# Side-chain recognition between a minibinder and FtsE

The target was the cell division ATP-binding protein FtsE from Pseudomonadota.

Target sequence: MVNGQNLTALRRSAMPHVRRHFGMVFQDQKLLFDRCALDNVLLPLQIAGLPHREAVRRGRAALDKVGLLAREKANPIALSGGEQQRLAIARAVVNRPTVLIADEPTGNLDSESAAEILEIFADFHRVGVTVVVATHDQTWIERYHPNVLRLDRGRVVV

Starting minibinder sequence: SKKKYAIAPHKGKLYFYEYDPEKETLTPLFSIPIDENANIVILPSKKSGFAELEIEIDDDINPKIIKKFKSNQ

Every statement about binding came from a predicted interface, with structures and outcomes alike computed rather than measured.

## The binder's third strand and its neighbors

The first design combined F30->Y and D35->E on the binder's third strand. In the starting sequence, which served as the template, F30 lay against target F22, M24 and I101, while D35 touched and hydrogen-bonded to target H136. Predicted binding was weaker. Y30 met target R19 and M24 but left F22 and I101, and E35 lost the hydrogen bond and approached the like-charged target E104. Either a hydroxyl in a nonpolar patch or charge repulsion could have been responsible.

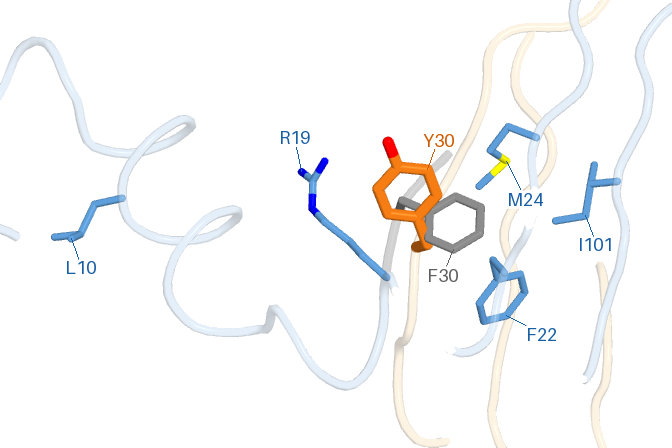
F30->Y beside target R19, F22, M24 and I101, with the old side chain in gray, the new one in orange and target residues in blue. In every panel, a dashed line is a polar contact in that particular model; only those that persist from model to model count as bonds in the text.

E36->A altered a binder loop residue that rested on target R153 and G154 and made main-chain hydrogen bonds with both. Predicted affinity was essentially unchanged, and the template was kept. A36 preserved both bonds and the packing against R153, which suggests that the glutamate side chain had added little.

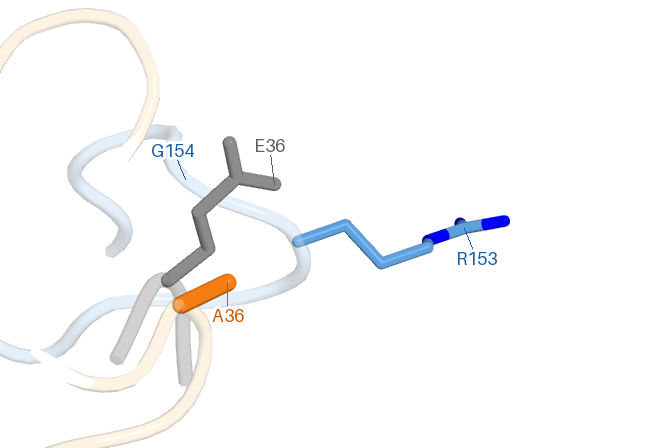
E36->A next to target R153 and G154.

The next design paired E36->I, at the same loop position, with I34->F, whose isoleucine had touched target L151. It ranked lower. The binder shifted, F34 settled on target A134, and I36 only grazed target R153 and G154. The loop lost hydrogen bonds from binder positions 36, 37 and 38, a plausible cost that either substitution might have caused.

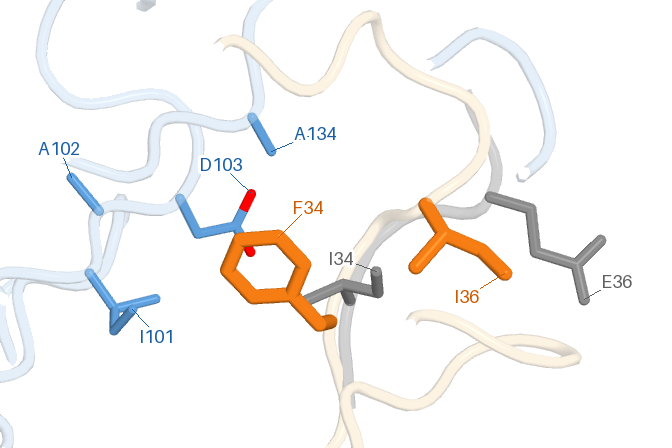
E36->I and I34->F with target I101, A102, D103 and A134, the old binder superimposed on the new pose.

Y5->R and F30->R replaced two aromatic binder residues that shared target F22. Y5 also contacted target V99, and F30 target M24 and I101. Predicted affinity decreased. R5 hardly reached the target, and R30 kept only F22. Charged side chains probably suited this hydrophobic patch poorly, although their separate effects could not be told apart.

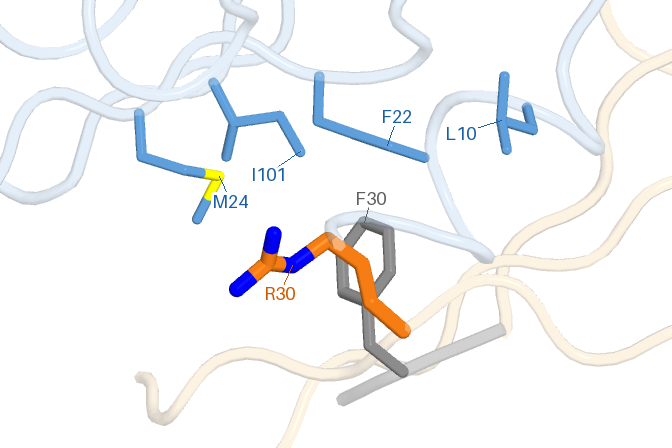
F30->R among target L10, F22, M24 and I101.

Another design introduced P9->Q and I61->L. Binder P9, in the first strand, sat against target L151 and V156, whereas I61 had no lasting contact. This was a better predicted binder, and it became the template with both substitutions. Q9 hydrogen-bonded to the backbone of target R153 and G154, while L61 stayed unengaged. The binder also shifted, bringing its I7 and I42 onto target V132 and giving up hydrogen bonds from its D35 and E36. An amide suits exposed loop backbone, so Q9 was the likelier contributor, though it was not tested alone.

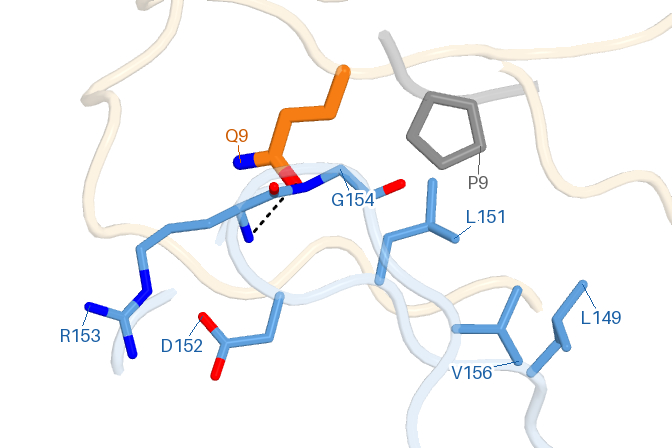
P9->Q near target L151, R153, G154 and V156.

On this template, L29->F enlarged a third-strand residue that leaned on target F22. The design ranked lower, even though F29 retained F22 and added target A14, H17 and V18. Next door, binder F30 lost its contact with target I101, so the ring may have gained its own contacts at a neighbor's expense.

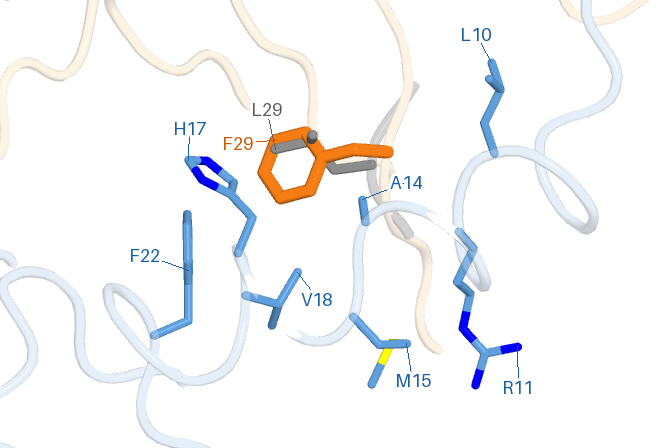
L29->F with target A14, H17, V18 and F22.

## The pairing strand and its surroundings

I40->P and S45->L were made together. Binder I40, on the fourth strand, touched target A134 and L151 and paired with the backbone of L151. S45, in the following loop, hydrogen-bonded to target G128 and T130. Predicted affinity decreased sharply. P40 kept its links to L151 but left A134, the binder shifted, and L45 lay against target N147, V148 and L149 without the serine's bonds. Proline lacks an amide hydrogen and fits strands badly, and leucine has no hydroxyl, so both substitutions were credible causes.

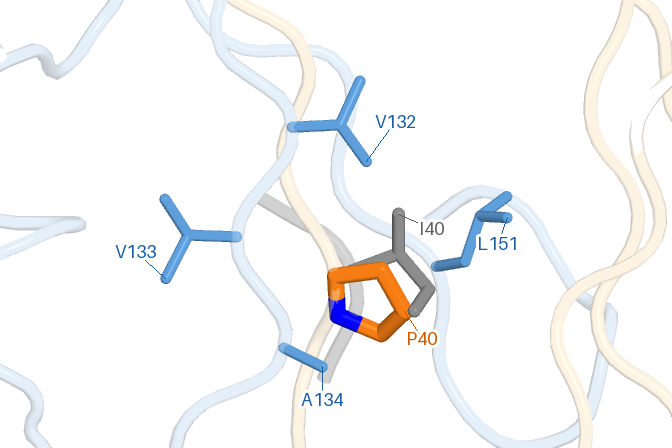
I40->P alongside target V132, V133, A134 and L151.

The following design carried I34->L and L43->V. In the template, binder I34 contacted target A134, and L43 lay among target H125, V131, Y144 and V148. The result was a poorer predicted binder. V43 held its backbone bond to V131 but no longer reached V148, while L34 added a contact with target D103. Reduced reach at position 43, or a nonpolar group beside an aspartate, might account for the decline.

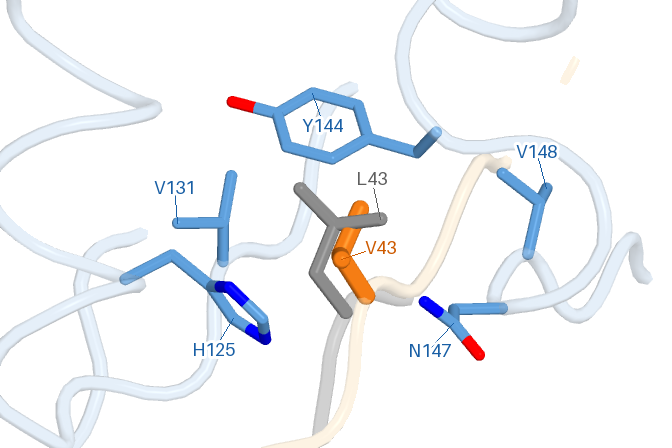
L43->V amid target H125, V131, Y144 and V148.

K13->R exchanged one basic residue for another at a second-strand position with no persistent target contact. The ranking was about the same, and the lysine stayed. Binder R13 did not engage the target either, as expected for a conservative change outside the interface.

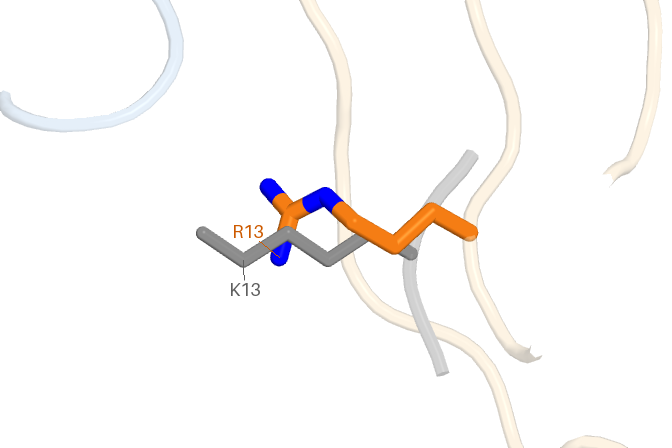
K13->R, with no target residue near enough to be drawn.

Y5->L was then combined with I42->K. Binder Y5 covered target F22 and V99, while I42 touched target V132, L149 and L151 and paired with the backbone of L149. Predicted binding held roughly level, and neither substitution was adopted. L5 kept both of the tyrosine's partners. K42 still lay on L149 but paired with target N147, and binder S45 and S48 gained hydrogen bonds to target T130. The lysine's methylene groups and these bonds may have offset the lost packing.

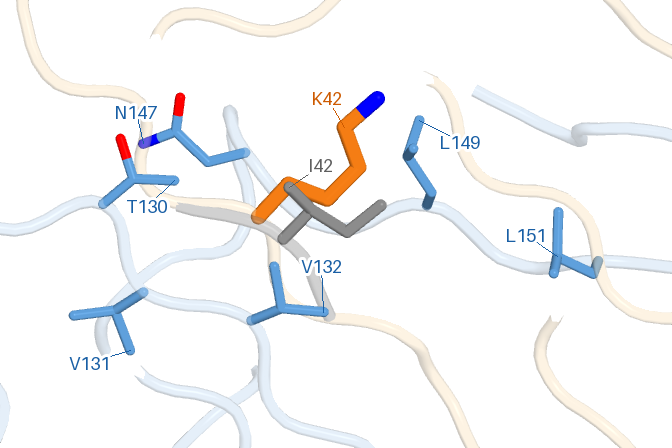
I42->K near target V132, N147, L149 and L151.

## The flanks of the shared sheet

Y5->S and E52->P changed binder residues that contacted target F22 and V99 and target L149, respectively. Predicted affinity increased, and both were carried into a new template. S5 and P52 only brushed those partners, and the one gain was a hydrogen bond from binder N37 to target R153. The contacts explained little here. Proline may have steadied its loop, but the pair showed only that the ring at position 5 was dispensable in this setting.

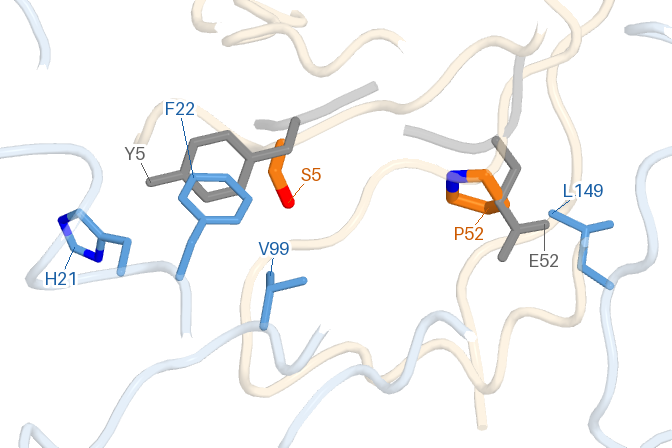
Y5->S and E52->P with target H21, F22, V99 and L149.

Next came L29->T with E54->I. Binder L29 now rested on target V18 and F22, and E54 formed a salt bridge with target R155 and a hydrogen bond to the backbone of target V156. Predicted binding weakened. T29 retained only V18, while I54 traded the polar interactions for packing on target L151 and V156. Uncovering F22 and removing the charge pair were both reasonable explanations.

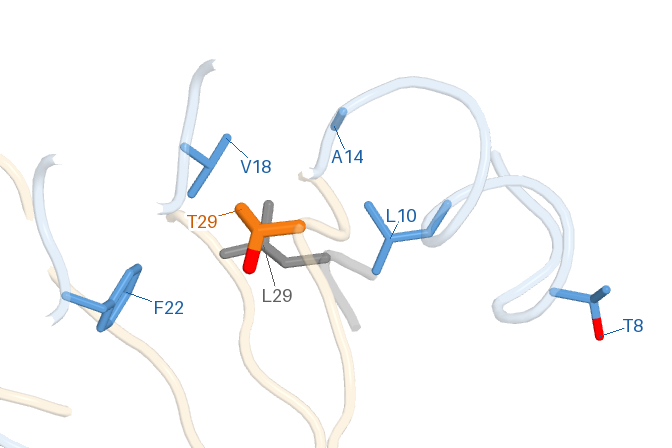
L29->T facing target A14, V18 and F22.

I7->L and L43->K involved the binder's contact with target V132 and its cluster with target H125, V131, Y144 and V148, respectively. The design ranked about level with the template, which was retained. Binder L7 still met V132. K43 stayed against H125 and Y144, kept its backbone pairing, and hydrogen-bonded to the main chain of target Y144 and P146. Its amino group perhaps compensated for the reduced nonpolar contact.

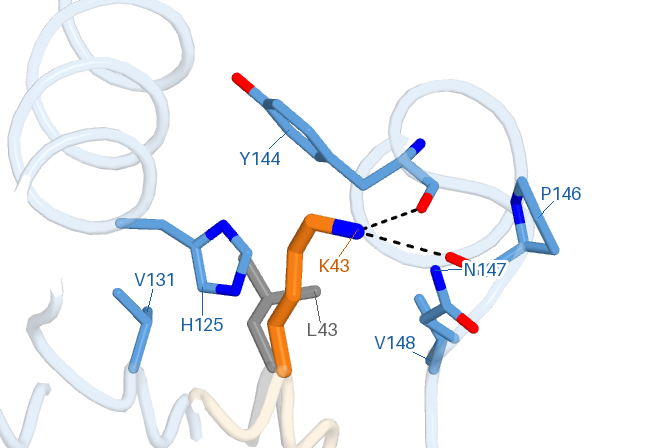
L43->K among target H125, V131, Y144 and P146.

P52->W put a large ring where the binder's proline had scarcely touched target L149. Predicted binding was far weaker. W52 did pack against L149, while binder E54 lost its packing on target V156. These modest changes did not account for so large a drop. The loop may have tolerated bulk poorly, or missed the restraint of proline.

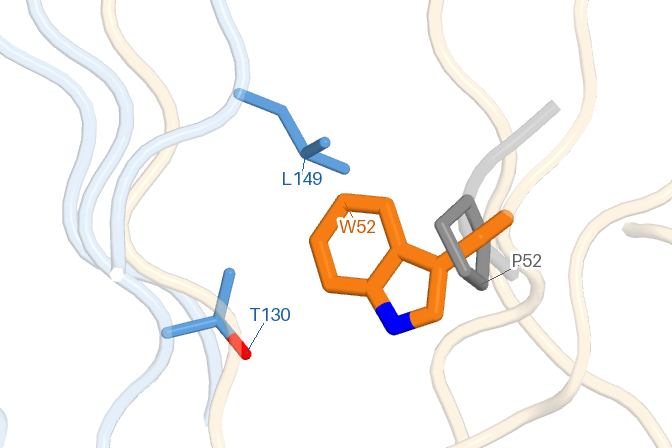
P52->W beside target T130 and L149.

In the design with L29->A and F50->M, the original binder leucine had contacted target V18 and F22, and the phenylalanine target T130. It ranked below the template. A29 lost steady contact altogether, whereas M50 kept T130 and added target V99. The shortened side chain was the more obvious suspect, since every design that replaced L29 fared worse, but M50 could not be excluded.

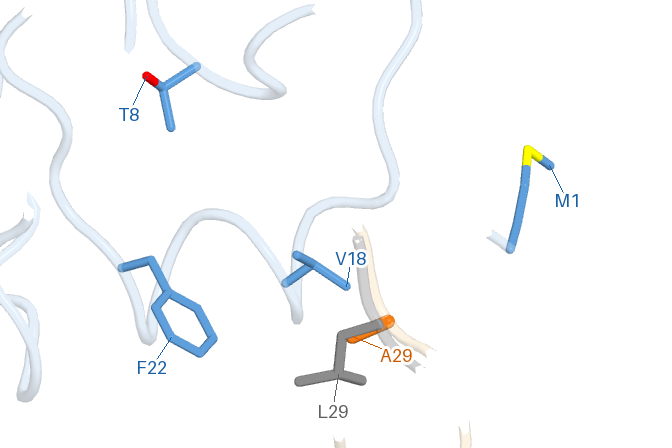
L29->A opposite target V18 and F22.

## The center of the pairing strand and the outer rim

I40->S was joined by F50->W. Binder I40 lay on target A134 and L151, and F50 on target T130. This was a much poorer predicted binder. S40 kept its backbone bond and contact with L151 but lost A134, W50 still touched T130, and binder Q9 lost its hydrogen bonds to target R153 and G154. Both replacements of I40 thus gave up A134 and accompanied large declines. That pointed to a need for nonpolar bulk there, although each came with a second substitution.

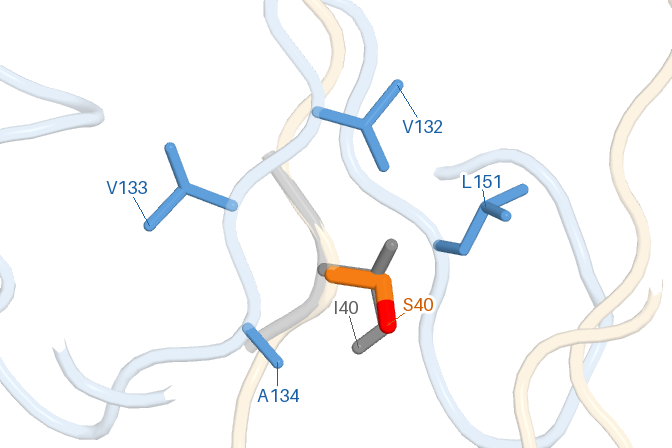
I40->S alongside target V132, V133, A134 and L151.

L43->F, made alone, replaced the binder leucine nestled among target H125, V131, Y144 and V148. Predicted affinity showed no clear change, and leucine remained in the template. F43 kept all four partners, reached target W140 and made a backbone hydrogen bond to H125. The site apparently had room for several long side chains without rewarding extra contact.

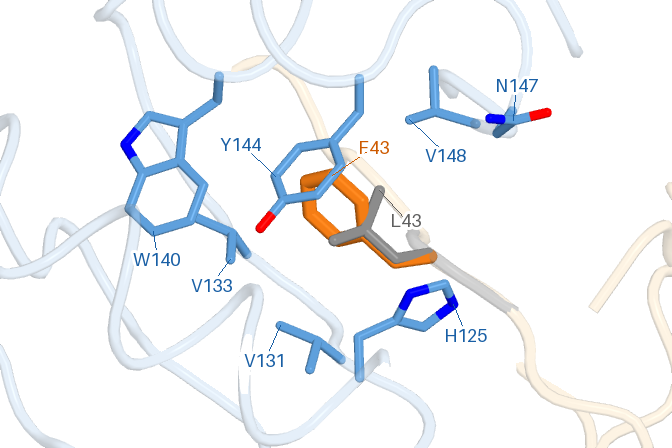
L43->F amid target H125, V131, W140, Y144 and V148.

V41->N changed a binder residue that paired with the backbone of target V133 and touched target W140, I141 and V148. Predicted binding was stronger, and the design became the template. N41 kept the pairing and added a side-chain hydrogen bond to the backbone of V133. The valine's packing disappeared, along with some contacts elsewhere, including the bond from binder N37 to target R153. Satisfying a backbone group on the target strand seemingly outweighed these losses.

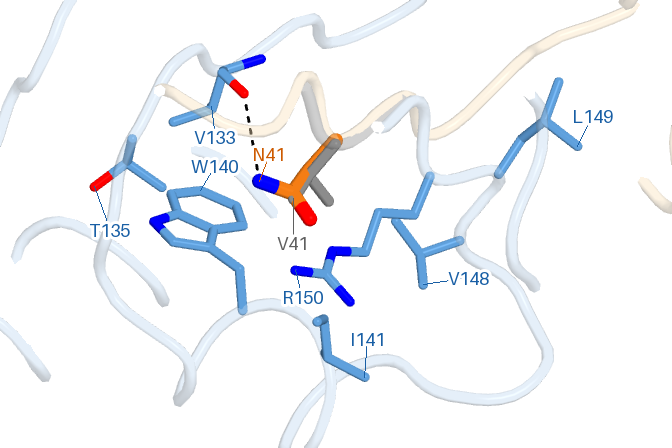
V41->N near target V133, W140, I141 and V148.

L61->Y altered a sixth-strand binder residue that by now touched target L7. The design ranked much the same, and the template stood. Y61 made no steady contact, which suggests that this peripheral interaction counted for little.

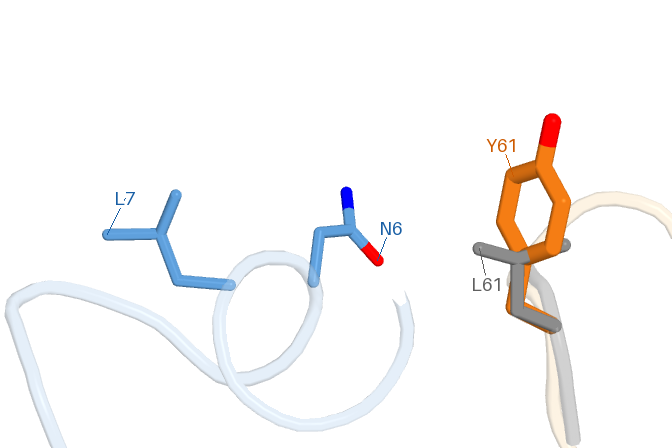
L61->Y with target N6 and L7.

## The interface as a whole

The best design carried Y5->S, P9->Q, V41->N, E52->P and I61->L. It ranked far higher than the starting binder, and its interface was predicted with confidence.

Final sequence: SKKKSAIAQHKGKLYFYEYDPEKETLTPLFSIPIDENANINILPSKKSGFAPLEIEIDDDLNPKIIKKFKSNQ

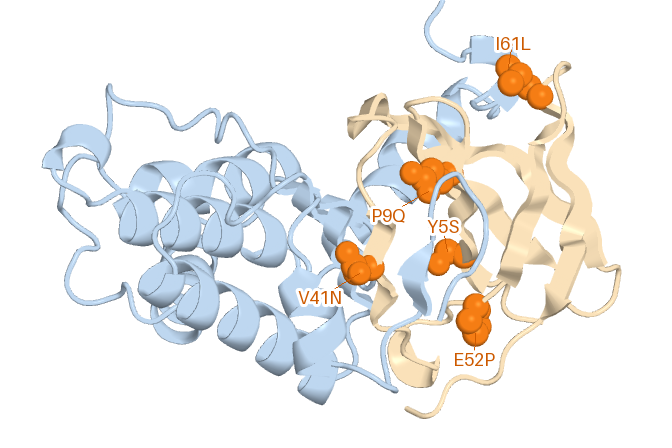
The whole final complex, with the target in pale blue, the binder in pale orange and side chains that differ from the start as orange spheres.

The predictions favored a binder whose fourth strand, from N39 to L43, paired with the backbone of target V131, V133 and T135 on one side and L149 and L151 on the other. Along it, they favored isoleucine at position 40, against target A134 and L151, and asparagine over valine at 41, bonded to the target backbone. Position 43 accepted leucine, phenylalanine or lysine, all longer than the valine found in a lower-ranked design, and position 42 appeared to tolerate lysine.

Around that strand, the favored binder covered the hydrophobic patch at target F22 with its L29 and F30, and met target R153, G154 and R155 with the amide of its Q9 and the acid of its E54. It kept serine at 45 for hydrogen bonds, phenylalanine at 50 and proline at 52, while positions 13 and 61 were tolerant of the substitutions tried.

The clearest things to avoid were tryptophan at 52 and phenylalanine at 29, each of which lowered predicted affinity on its own. Paired substitutions also argued, less directly, against proline or serine at 40, small residues at 29, tyrosine or arginine at 30, and replacing I34. Overall, the predictions favored well-placed hydrogen bonds to the target backbone and closely fitted nonpolar side chains over added bulk.